# Refining a nanobody against a Dabb family protein

The target is a Dabb family protein from an unclassified Aureispira.

Target sequence: MGCKLEKMLRHIVLFKIFDPEHNIPKAMAFFYTLPEIEEVQHFSLQQDQDSILLYTEFESKAALKIYLEHDIHTEVKRNTERLIEEKKIFDF

Starting nanobody, numbered sequentially rather than by an antibody scheme: QVQLVESGGGLVQAGGSLRLSCTASGRTSSLIAIAWFRQAPGKERDRVSAIYLEGNVPWYHDSVKGRFTISRDNAKNTVYLQMNSLKPEDTAVYYCAAMDRTIIRPGRPYSYWGQGTQVTVSS

All structures and outcomes described here are computational predictions, and none has been measured in an experiment.

## Round 1: R101N

The substitution R101N, in the nanobody's CDR3, leaves the ranking essentially unchanged. R101 has no consistent contact with the target, and the shorter, neutral asparagine only grazes target Y32. Little seems to be lost or gained, so the starting design remains the template, the best design so far and the basis for the next round.

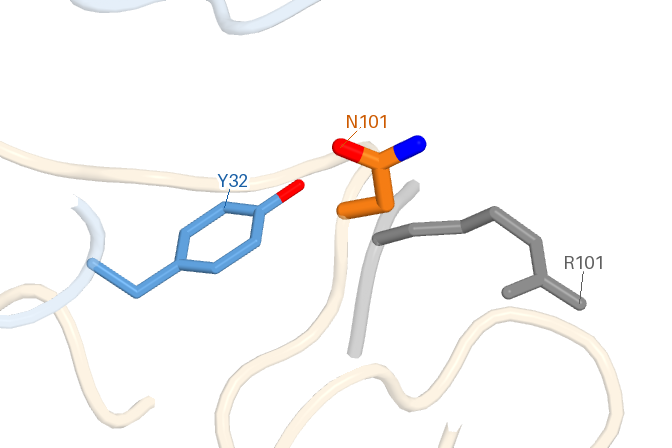
R101N beside target Y32, with the old side chain in gray, the new one in orange and the target in blue. The close-ups each come from a single predicted structure, whose polar contacts are dashed; the text follows the consensus of the predictions, so the two can differ.

## Round 2: S30N/Y110W

With S30N in CDR1 and Y110W in CDR3, the predicted effect is positive. Position 30 does not engage the target as either serine or asparagine. Y110 rests against E36, a helical residue of the target, whereas W110 forms a hydrogen bond to it.

Tryptophan combines a broad ring with an NH donor, a good match for glutamate. That makes it the likelier source of the gain, although this round cannot separate the two substitutions. Both enter the template.

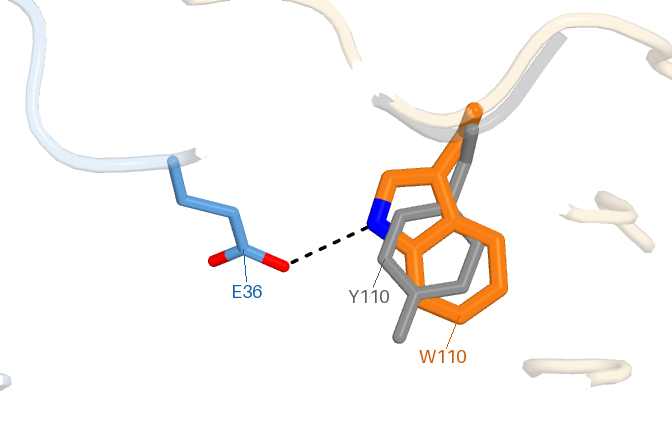
Y110W next to target E36.

## Round 3: R101N

Applied to the new template, R101N ranks worse. Neither residue at 101 holds a lasting contact with the target, but in CDR2, binder V57 loses its contact with target A29. The cost may be indirect, and the local contacts do not explain it. A substitution that is neutral in one background can evidently matter in another. R101 stays.

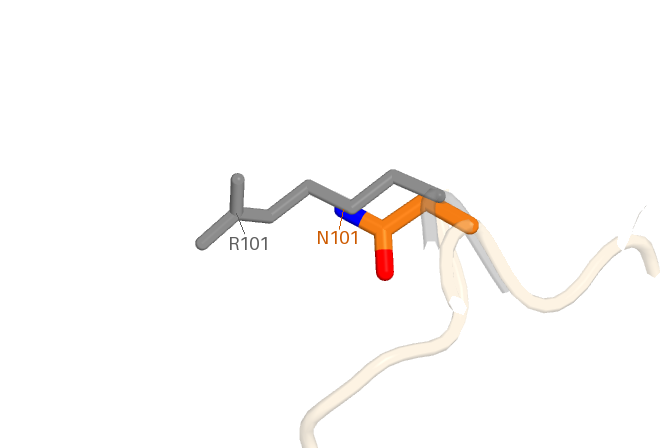
R101N, with no target residue near enough to be drawn.

## Round 4: I32T/G107L

Combining I32T in CDR1 with G107L in CDR3 has a strongly negative predicted effect. In the template, binder I32 lies against target Y32, and the backbone of G107 hydrogen-bonds to the backbone of target P35. The variant cannot be placed reliably on the target, so its contacts are unknown.

Threonine offers an aromatic ring less nonpolar surface than isoleucine, while leucine brings a greasy group near acidic target residues. Either could be responsible, and neither is kept.

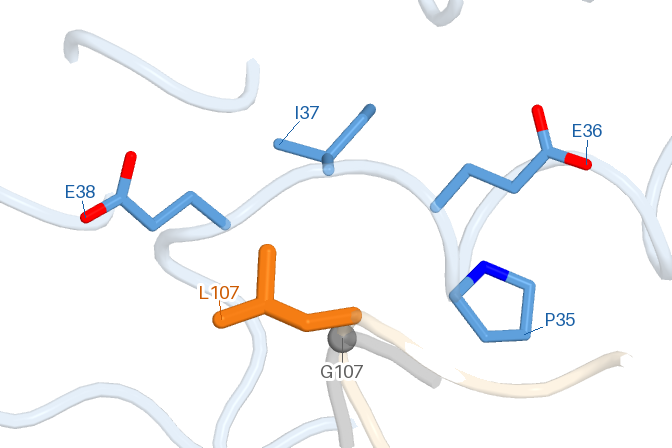
G107L with target P35, E36, I37 and E38.

## Round 5: Y52D

Y52D, in CDR2, ranks far worse. The template's tyrosine sits against A29 and Y32 on the target's helical surface, and with aspartate there is no dependable model of the complex. A short, charged side chain probably cannot replace the ring's coverage, and shielding a carboxylate from water without a partner is costly. The template keeps Y52.

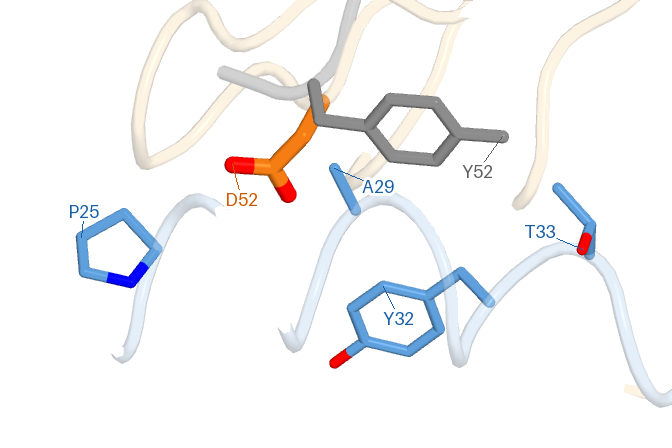
Y52D facing target P25, A29, Y32 and T33.

## Round 6: E54P

The design ranks better with E54P, also in CDR2. E54 hydrogen-bonds to Q47 on a target strand. Proline gives up that bond and makes only glancing contact with target P25.

The contacts alone do not account for the gain. Proline restricts the backbone and may steady the loop in a useful shape, or removing the charge may help. In either case, a modelled hydrogen bond is not always worth preserving. P54 joins N30 and W110 in the template.

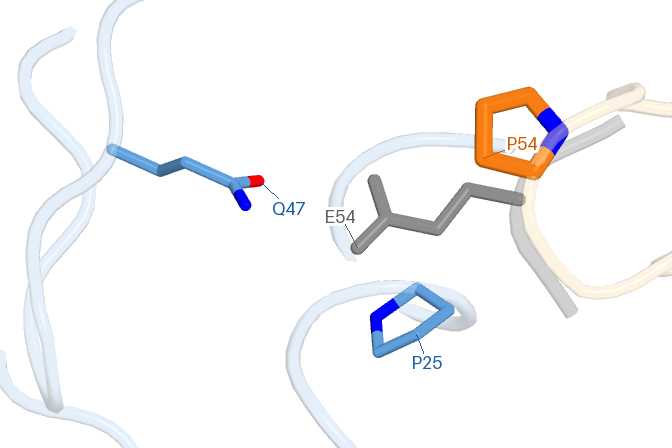
E54P with target P25 and Q47.

## Round 7: P58G/I103E

The pair P58G/I103E, in CDR2 and CDR3 respectively, makes no appreciable difference to the ranking. Neither position has a stable contact with the target before or after. Elsewhere, binder framework residue D62 gains a salt bridge to target R78 but also approaches the negatively charged target E75. The attraction and repulsion may offset each other. The template is unchanged.

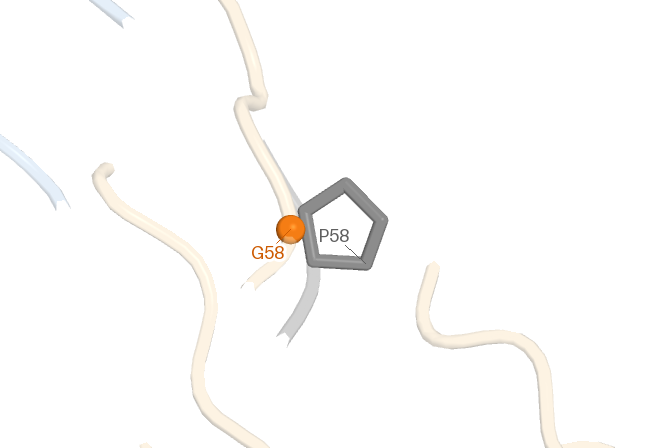
P58G, with no target residue within drawing range.

## Round 8: W110F

For W110F, the predicted effect is large and negative. W110 both leans on target E36 and hydrogen-bonds to it, while phenylalanine, which has no side-chain donor, scarcely reaches it. The losses extend to CDR2: binder Y52 parts from target P25 and M28, and binder W59 from target F30.

An aromatic ring alone therefore seems insufficient here, and the hold on E36 may help seat the rest of the nanobody. W110 is retained.

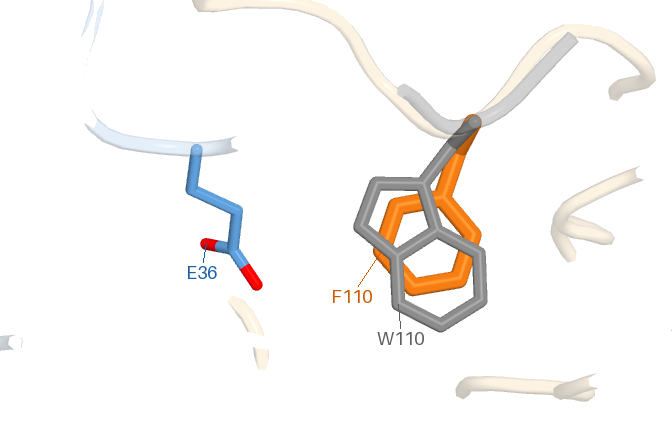
W110F beside target E36.

## Round 9: W110Y

Restoring the original residue with W110Y ranks worse. Tyrosine merely brushes target E36, without tryptophan's hydrogen bond or close fit. Because N30 is still present, this comparison isolates position 110 and supports a real contribution from tryptophan to the predicted gain in round 2.

The penalty is smaller than with phenylalanine, perhaps because a hydroxyl is more comfortable near a carboxylate than a bare ring is. The template keeps W110.

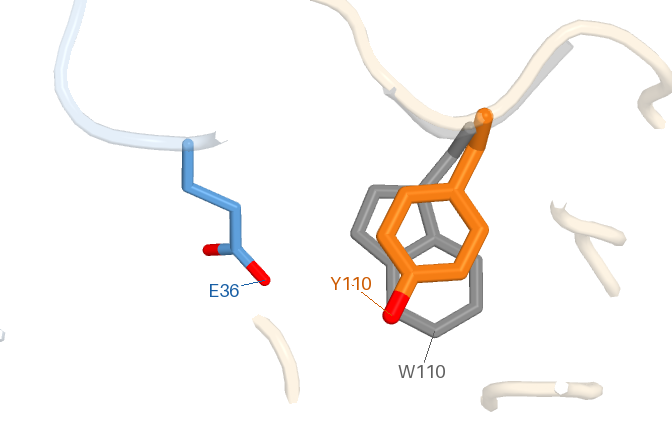
W110Y beside target E36.

## Round 10: Y52L/P58G

The CDR2 pair Y52L/P58G ranks far worse than the template. Binder Y52 spreads across target P25, M28, A29 and Y32, while P58 has no regular partner on the target. The variant yields no trustworthy arrangement of the complex.

Suspicion falls on Y52L, since leucine is hydrophobic but lacks tyrosine's reach and flat face, and P58G is tolerated alongside I103E in round 7. Still, neither is tested alone, and glycine could loosen the loop. Both are discarded.

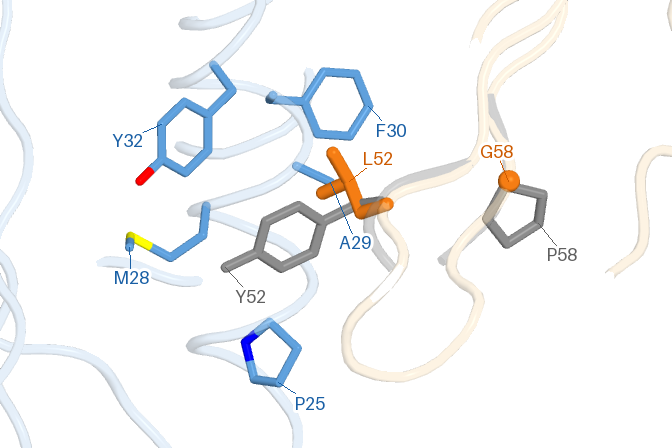
Y52L/P58G overlaid on the template's pose, with target P25, M28, A29, F30 and Y32.

## Round 11: G107L

On its own, G107L has a strongly negative predicted effect. G107 makes its backbone hydrogen bond to target P35, whereas the leucine variant finds no convincing position on the target. This substitution is thus enough to produce a drop like that in round 4, although that does not show I32T to be harmless.

The site lies where a target helix gives way to a loop, near the acidic E36 and E38. Leucine plausibly adds bulk there with no polar interaction to compensate. G107 stays.

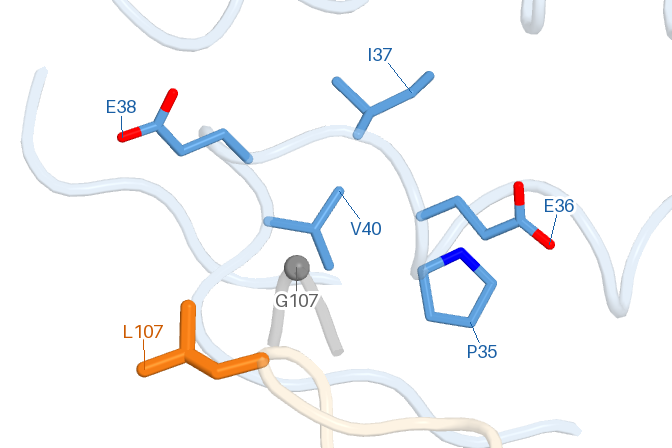
G107L near target P35, E36, I37, E38 and V40.

## Round 12: A33M

A33M, in CDR1, ranks far better. Alanine makes no persistent contact with the target, but methionine reaches target Y32 and settles against it. Its long, flexible, sulfur-containing side chain is well suited to an aromatic neighbor.

Binder I32 and Y52 already touch the same target residue, so methionine probably fills spare room in an existing hydrophobic cluster. A small residue at the edge of such a cluster can be a productive place to add size. M33 is carried into the template.

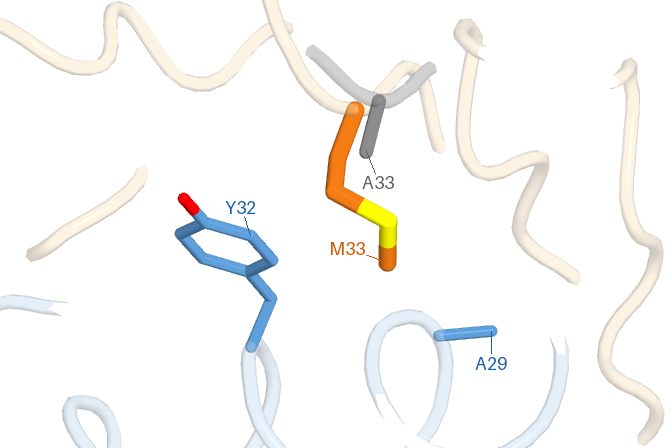
A33M with target A29 and Y32.

## Round 13: Y52W

Enlarging the ring with Y52W makes the design rank far worse. Tryptophan preserves the contacts with target P25, M28 and A29 but loses the one with target Y32, and the nanobody shifts on the target.

The larger ring may not fit the space that tyrosine occupies. Together with the aspartate and leucine variants, this suggests that position 52 depends on a particular size and shape as well as nonpolar surface. Y52 remains.

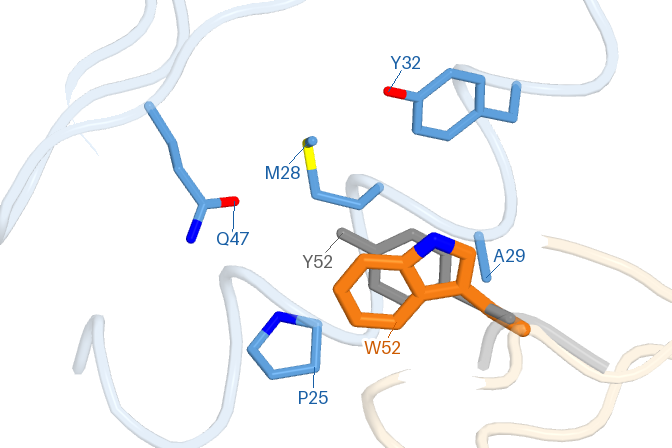
Y52W among target P25, M28, A29, Y32 and Q47.

## Round 14: P106T

The predicted effect of P106T, in CDR3, is sharply negative. P106 nestles against Q41 on a target strand, and with threonine the complex cannot be modelled with confidence. Besides providing a compact contact surface, proline's ring may shape the backbone so that its neighbor G107 can meet target P35. Threonine would not impose the same restraint, and it is not adopted.

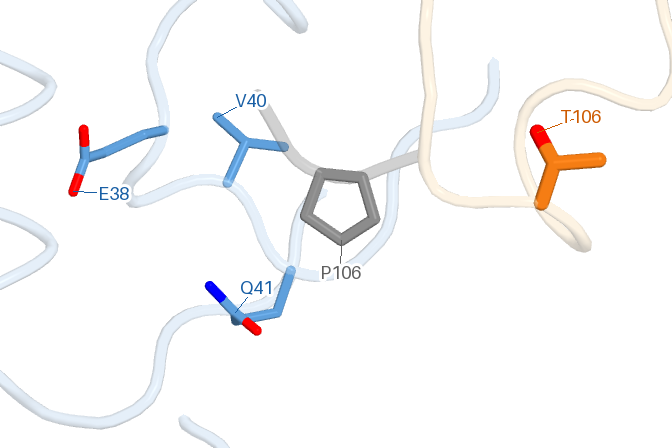
P106T overlaid on the template's pose, with target E38, V40 and Q41.

## Round 15: G107R

G107R ranks about level with the template. Glycine's backbone hydrogen bond to target P35 gives way to an arginine side chain that lies along target E38 and forms a salt bridge with it.

The position can therefore accept a large residue, at least in this template. The contrast with leucine suggests that a complementary charge repays what is lost with glycine, while nonpolar bulk does not. With no net gain, G107 is kept.

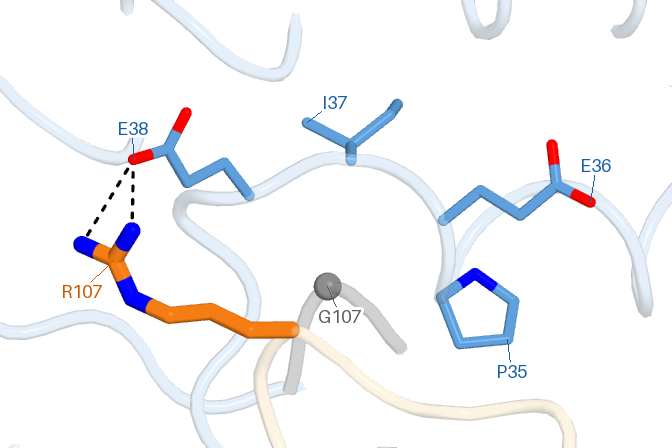
G107R with target P35, E36, I37 and E38.

## Round 16: P106Q

With P106Q, the design ranks far worse. Proline's contact with target Q41 is replaced by a faint touch on target F43. The nanobody also changes position, and binder G107 loses its backbone hydrogen bond to target P35. Like the threonine result, this fits the idea that proline organizes this stretch of CDR3. The template retains P106.

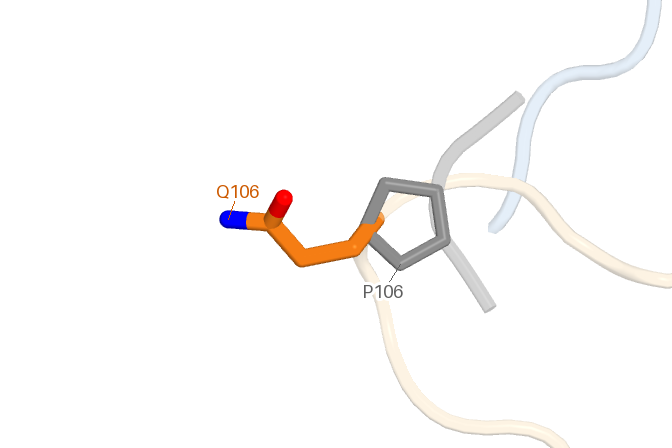
P106Q with the template superimposed on the variant's pose and no target residue close enough to be drawn.

## The final design and what the target asks of a binder

The best design is the template from round 12. It carries S30N/A33M/E54P/Y110W, ranks far better than the starting nanobody and has a confidently predicted interface.

Final sequence: QVQLVESGGGLVQAGGSLRLSCTASGRTSNLIMIAWFRQAPGKERDRVSAIYLPGNVPWYHDSVKGRFTISRDNAKNTVYLQMNSLKPEDTAVYYCAAMDRTIIRPGRPWSYWGQGTQVTVSS

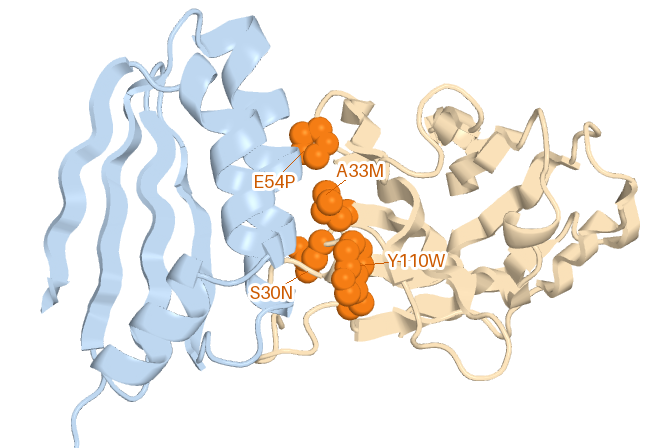
The final complex, with the target in pale blue, the nanobody in pale orange and side chains that differ from the start as orange spheres.

The predictions favor a binder that surrounds target Y32 with nonpolar and aromatic side chains, here I32, M33, Y52, M99 and I104. Methionine at 33 gives the clearest gain, and tyrosine is the best residue tried at 52, where it also covers target P25, M28 and A29. Binder V57 and W59 extend this coverage of the helical surface, with W59 meeting target F30 and hydrogen-bonding to target E75.

Around target P35 and E36, the models prefer close contact combined with polar partners. Target E36 receives a hydrogen bond from binder W110 and a salt bridge from framework R47, with binder P109 alongside. Proline is favored at binder position 106, against target Q41, and at 54, where it makes little contact. Position 107 suits glycine for its backbone bond, or arginine for pairing with target E38. Binder N30 has no demonstrated role of its own.

The predictions argue against shrinking, charging or enlarging the residue at 52, using a smaller aromatic at 110, replacing P106 with a polar side chain, or putting leucine at 107. Even R101, which has no consistent target contact, is better left in place than changed to asparagine.